Designing a minibinder for a Sigma-70 family sigma factor

The target is a Sigma-70 family RNA polymerase sigma factor from Bacillaceae, or possibly one domain of it. The site spans helices and loops, mixing hydrophobic and charged side chains.

Target sequence: MVEVKKQPFNDVLKEYDRIIYHLIHRLGIRDPYREFYQEGVIALWKAYETYDEDKGGKFSTYAYFRIEKALLSSIRDQNRRQEKEEKYKQIMFTFENLVTTDEYDLIDMYTLEKIKAALSEKQLIWFTSFVLNDLSVKEIAENEGVTVDAVKNWARLAKPKIRKLLHVN

Starting binder, 80 residues: MSRREEREERERKVRYAFLTIRIIVRMLLDEDVDDEEFEELADALFEHVRLLRENGLEEAAERVAAAVEEKLRRLREVRR

A model of the two together, with the target as the first chain:
């Protein structure tokens, strides 16, 4: 039984959350939505749950290590996400911000409804999730409880129908 | 037809072109696009870029065409 666990975690958080703020500043993290702070709290909780005084280290040292490792991992994950999102946003930003329009709705409802009417139920799930809502194929498969290959097949069957509708004029 | 109605009709054509371009760009980002599908989508994309030029959006059309050509060049190099 570890004696530090005699304190409720809320009291441990109050005492040690300055480590989280210190590491956020030292690592140069911008955290306007407190996402990294939340990851730090999770890491502190895991340090609290796993700390063993019999191993001879101070809790503060153990917590520091766990929080730093978690924040560094979160930085790498965010950088990969941001790089992909920035490439996509650059393309879409060029399309949307160079159009001179007064209060335009950027979606043509007639064309969109024609596309939706031509697709099967599964193909429509792919179209709305992947094309309109920017979900990955993996995310769609997880949300729908199917394999990635099933979602890829929905996409393969939907695309010729969409291409045909976009070429007719 | 009023001047407002004529402006709204032109604006609908522009929105259609941008919607179509958005859909095609998204389909080109699908990792499983085969070579025939890739070329068909690229051709359709440039047809809609031409529609933007015809409606007086030449700078937008040039930026879209340049961004698409760079993306296509990169994708073709990866597929080799």
């Amino acid at each position: 039984m570890v004696e530090v666990k005699k304190q409720p975690f809320n009291d441990v958080l109050k005492e040690y959350d300055r480590i989280i703020y210190h590491l956020i500043h030292r690592l140069g993290i911008r955290d306007p939505y407190r996402e990294f702070y939340q990851e730090g709290v999770i890491a502190l909780w895991k340090a609290y749950e796993t700390y063993d005084e019999d191993k001879g280290g101070k809790f503060s040292t153990y917590a520091y290590f766990r929080i730093e490792k978690a924040l560094l991992s979160s930085i790498r994950d965010q950088n990969r996400r941001q790089e992909k999102e920035e490439k996509y946003k650059q393309i879409m930003f060029t399309f949307e911000n160079l159009v001179t329009t007064d209060e335009y709705d950027l979606i043509d409802m007639y064309t969109l409804e024609k596309i939706k009417a031509a697709l099967s139920e599964k193909q429509l799930i792919w179209f709305t999730s992947f094309v309109l809502n920017d979900l990955s194929v993996k995310e769609i498969a997880e949300n729908e409880g199917v394999t990635v290959d099933a979602v890829k097949n929905w996409a393969r069957l939907a695309k010729p129908k969409i291409r045909k509708l976009l070429h007719v004029n | 037809m009023s001047r407002r109605e004529e402006r709204e009709e032109r604006e609908r054509k522009v929105r259609y072109a941008f919607l179509t371009i958005r859909i095609i760009v998204r389909m080109l980002l699908d990792e499983d696009v085969d070579d025939e599908e890739f070329e068909e989508l690229a051709d359709a994309l440039f047809e809609h870029v031409r529609l933007l030029r015809e409606n007086g959006l030449e700078e937008a059309a040039e930026r879209v065409a340049a961004a698409v050509e760079e993306k296509l060049r990169r994708l073709r190099e990866v597929r080799r």

Every structure and every verdict on binding here is computed rather than measured. Each design is compared with its parent, the best design so far, and all mutations are in the binder.

1. What does D32K do in a binder loop? By the model, it makes binding less likely. D32 forms a salt bridge with target K152, and lysine probably turns that attraction into repulsion, though the mutant cannot be placed reliably on the target.

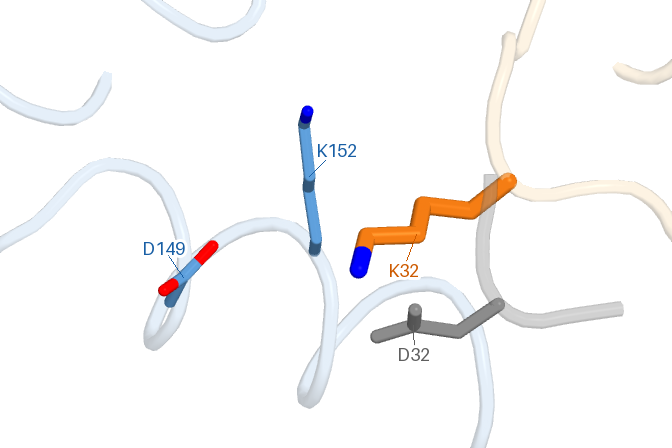
D32K near target D149 and K152, with the old side chain gray, the new one orange and target residues blue. Each close-up shows one of several predicted models, with close polar atoms joined by dashes; a bond that most other predictions lack is treated as absent in the text.

2. How does R26V, in helix 1, fare? This design is less likely to bind in the model, which finds no dependable arrangement for it. R26 hydrogen-bonds to the backbone of target F130, lies against target V131 and forms a salt bridge with target D134. Valine can supply neither polar interaction.

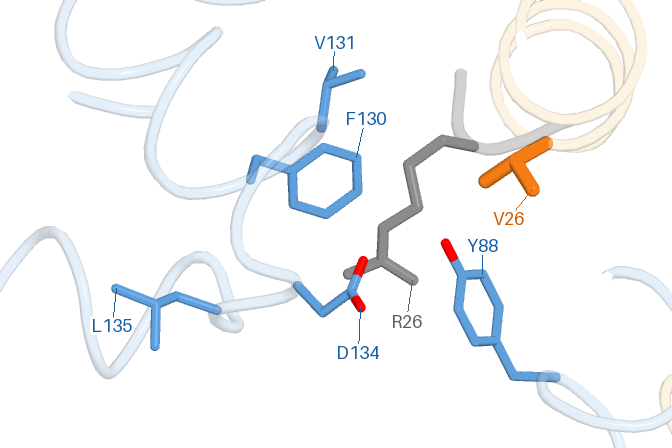
R26V overlaid on the parent's pose, near target F130, V131 and D134.

3. What follows from A44L in helix 2? The predicted chance of binding is about the same. Alanine has no consistent contact, while leucine reaches target L166 and H167, apparently to little effect. The starting design remains the parent.

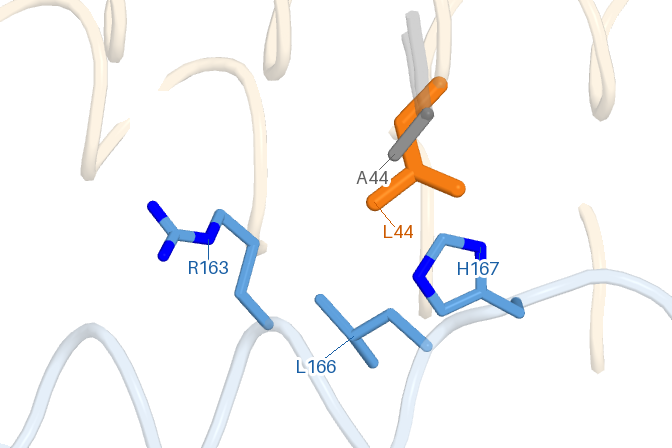
A44L beside target R163, L166 and H167.

4. What happens with L19F in helix 1? The design is far more likely to bind, by the model, and becomes the parent. Leucine touches target D108 and T111; phenylalanine also reaches target I107, L112 and L132, plausibly filling a hydrophobic recess. The binder shifts, bringing its R22 against target Y104 and losing its salt bridge to target K152.

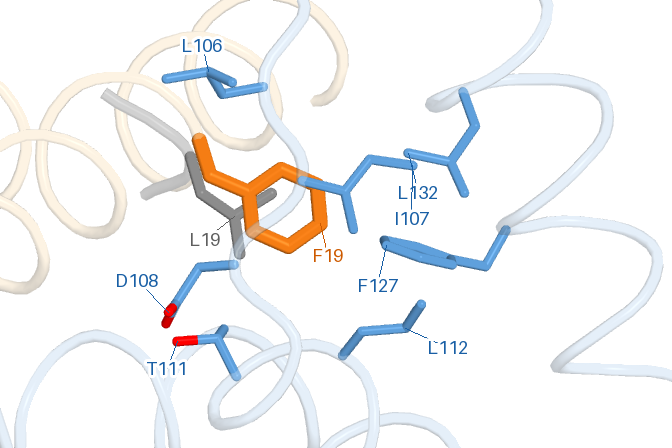
L19F among target I107, T111, L112 and L132, with the old binder overlaid on the new pose.

5. Does E47D in helix 2 matter? Modelled binding is about as likely as before, so the parent stays. Glutamate has no steady partner, and the shorter aspartate touches target V168 while keeping the same charge.

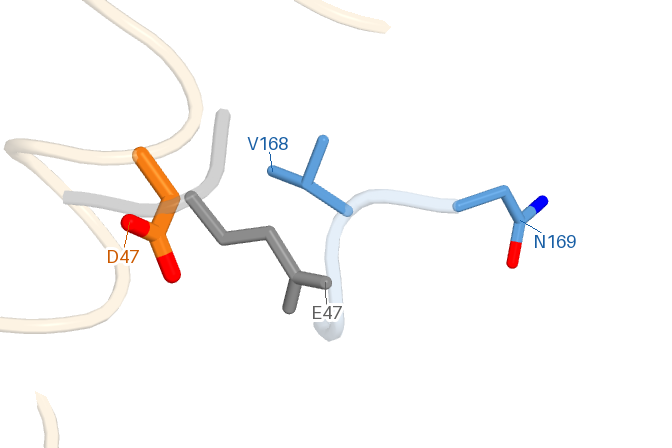
E47D near target V168 and N169.

6. What is the effect of R26L? Binding becomes less likely, by the model. Leucine keeps contact with target V131 but gives up the hydrogen bond to target F130 and the salt bridge with target D134. As with valine, hydrophobic bulk seems a poor substitute for arginine's charged tip.

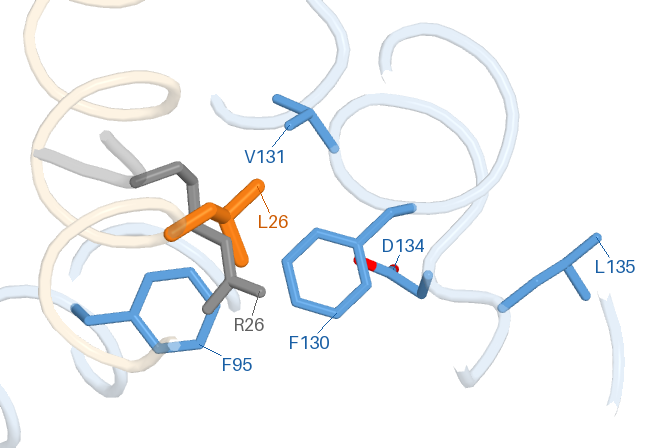
R26L beside target F130, V131 and D134.

7. How do Y16F in helix 1 and L57R in a loop fare together? The model rates this design more likely to bind, and both mutations carry forward. Position 16 stays against target D108 but trades a hydrogen bond to target N169 for packing against target H167. R57 grazes target E103, an opposite charge, where leucine had no steady contact. Neither mutation can be credited alone.

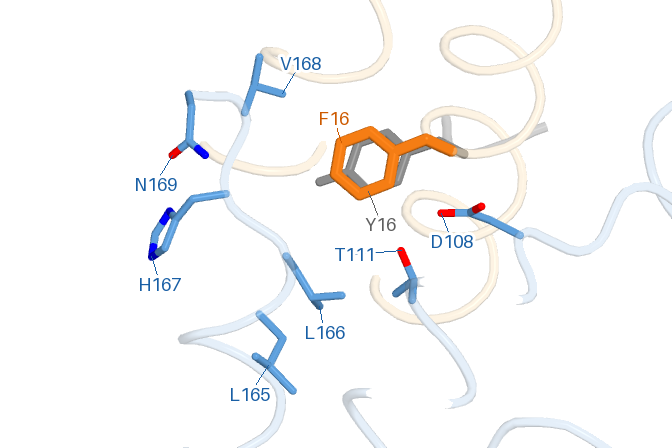
Y16F near target D108, H167 and N169.

8. What comes of pairing R22L with R26L in helix 1? The pair is far less likely to bind, by the model. L22 keeps target Y104 but loses arginine's contact with target F95 and its hydrogen bond to the backbone of target L132. L26 again retains only target V131. The drop exceeds that of R26L alone on the previous parent, suggesting that R22 also contributes.

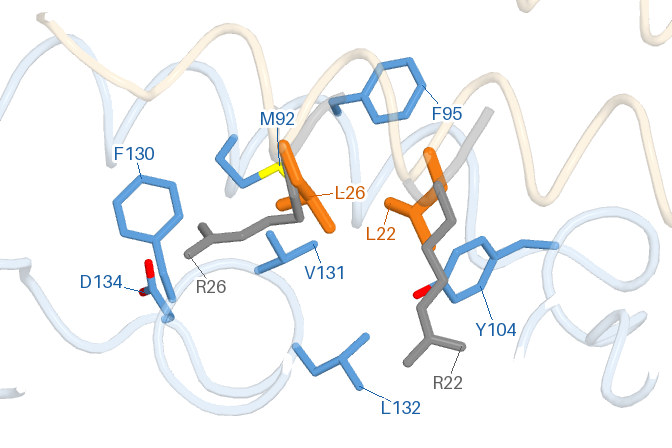
R22L and R26L near target Y104, F130, L132 and D134.

9. What about D30I in a loop with V68Y in helix 3? The predicted likelihood of binding hardly moves, and neither is kept. I30 exchanges a salt bridge with target K159 for packing against target W126, F130 and K159. Y68 rests on target F95 and L98, where valine only brushed the latter. Gains and losses may cancel.

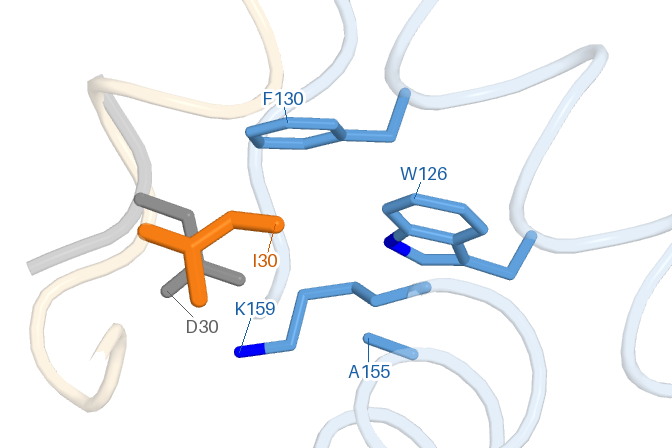
D30I beside target W126, F130 and K159.

10. How does R26A fare alongside R79P in helix 3? By the model, this design is less likely to bind. A26 touches only target V131, P79 loses arginine's hydrogen bond and packing with target Y88, and the binder shifts. Proline may also disturb the helix, though losing R26 could be explanation enough.

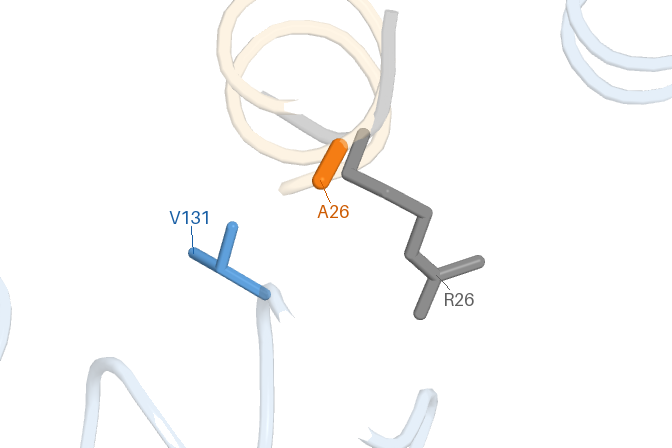
R26A beside target V131, with the old binder overlaid on the new pose.

11. What do V25A in helix 1 and V78A in helix 3 do? They leave the design about as likely to bind in the model, and the parent stands. Position 25 only skims target F95 and L98 before and after, while alanine at 78 still meets target K87 and Y88.

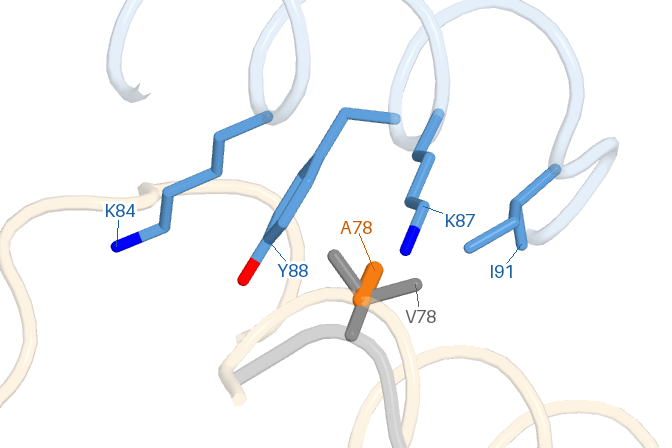
V78A near target K84, K87, Y88 and I91.

12. What results from E47M with L75R in helix 3? Predicted binding becomes less likely. L75 sits against target Y88 and I91, whereas arginine loses that packing and puts a positive charge near target K87, and the binder shifts. Position 47 is marginal either way, so L75R is the likelier cause, although it is not tested alone.

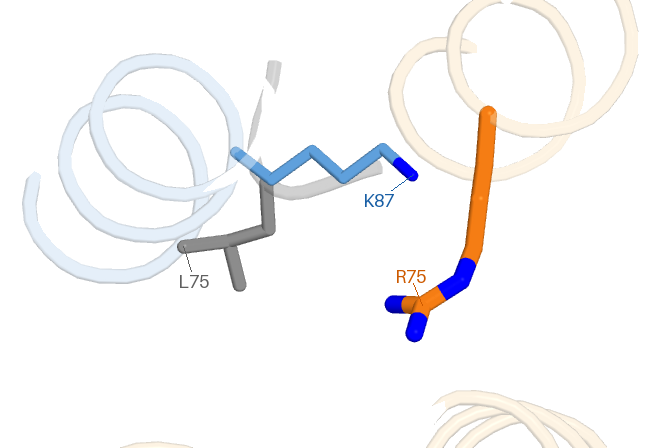
L75R near target K87, with the old binder overlaid on the new pose.

13. How do M27K and L28M in helix 1 compare with the parent? The model finds the design far less likely to bind and gives no trustworthy complex. M27 lies against target K159 and I162, and the backbone of binder L28 hydrogen-bonds to target Y88. Lysine at 27 plausibly suits neither a positive nor a hydrophobic neighbor, but the two mutations cannot be separated.

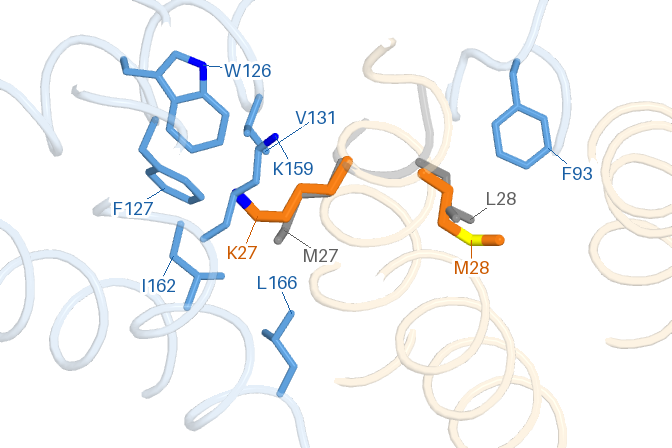
M27K and L28M overlaid on the parent's pose, near target F93, W126, K159 and I162.

14. What changes with L29A in helix 1 and H48Q in helix 2? Binding is about equally likely, by the model, and neither is retained. L29 grazes target Y88, while alanine meets target M92. Q48 loses histidine's hydrogen bond to the backbone of target L166 and its contact with target V168, so these appear dispensable or compensated.

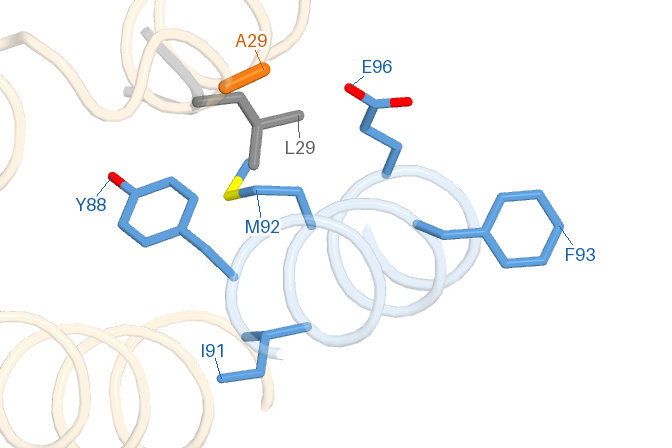
L29A near target Y88, M92 and F93.

15. What does T20S do in helix 1? It makes binding more likely, by the model, and this design becomes the parent. Both residues touch target L166, so their own contacts do not explain the result. Removing a methyl group may let neighbors settle: binder F16 now reaches target L166, and binder R26 adds a hydrogen bond to the backbone of target L135.

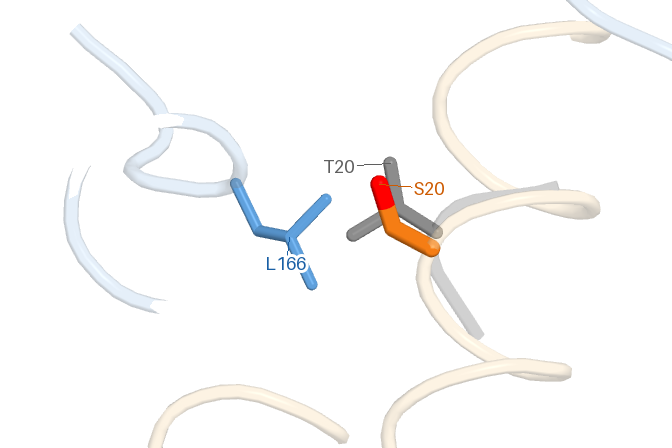
T20S beside target L166.

16. How does F16Q fare? The mutant is less likely to bind in the model. Phenylalanine lies against target T111 and L166, while glutamine touches only target D108, and binder S20 also loses target L166. This patch seems to prefer an aromatic ring to a flexible amide.

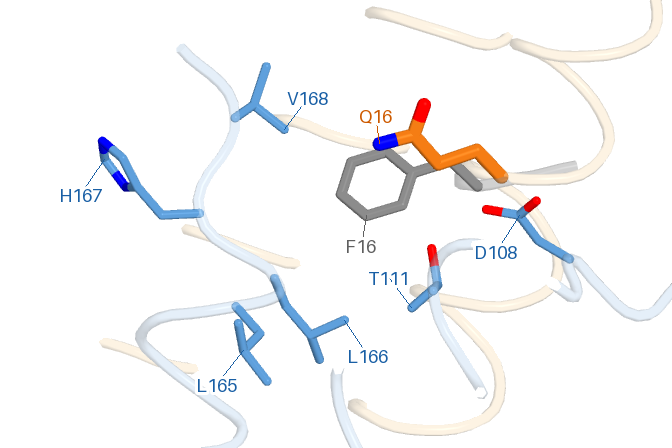
F16Q near target D108, T111 and L166.

17. What is the effect of E31H in a loop? The modelled chance of binding holds about level, so the parent stays. Histidine removes a like-charge pairing with target E85, packs against target K84, E85 and Y88, and gains a backbone hydrogen bond to that lysine. The contacts do not explain why this brings no benefit.

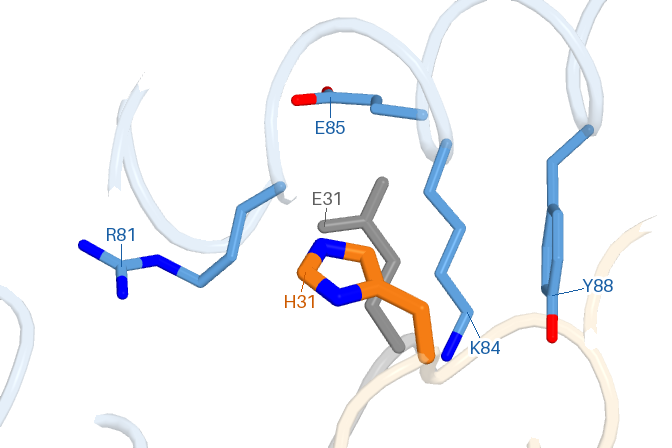
E31H near target K84, E85 and Y88.

18. What does V78A do alone? By the model, binding is about as likely as for the parent, which is retained. Alanine loses target K84 but keeps target K87 and Y88, again suggesting that valine's extra bulk matters little here.

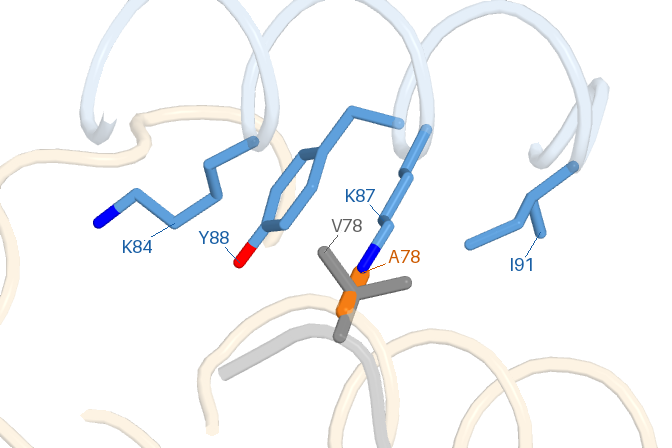
V78A beside target K84, K87 and Y88.

The best overall is design 15, carrying Y16F, L19F, T20S and L57R. It has a confidently predicted interface and, by the model, is far more likely to bind than the start.

Its sequence: MSRREEREERERKVRFAFFSIRIIVRMLLDEDVDDEEFEELADALFEHVRLLRENGREEAAERVAAAVEEKLRRLREVRR

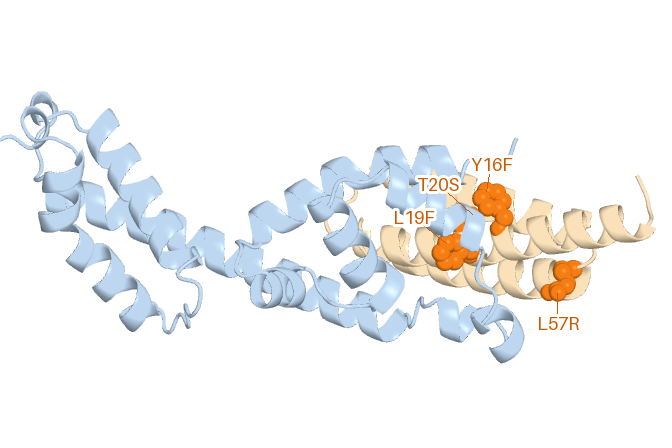
The whole complex, with the target pale blue, the binder pale orange and side chains that differ from the start as orange spheres.

The predictions favor an interface carried by binder helix 1. They prefer phenylalanine at 19 against target L112 and L132, and an aromatic ring at 16 with a small serine at 20 beside target L166. Position 26 calls for arginine, which engages target D134 and the nearby backbone. Combined mutations suggest, less firmly, keeping arginine at 22, methionine at 27 and leucine at 75.

The predictions disfavor aliphatic replacements at binder position 26, glutamine at 16 and, probably, positive charges facing target K87, K152 or K159. Added contacts from binder positions 31, 44 and 47 bring no clear predicted gain.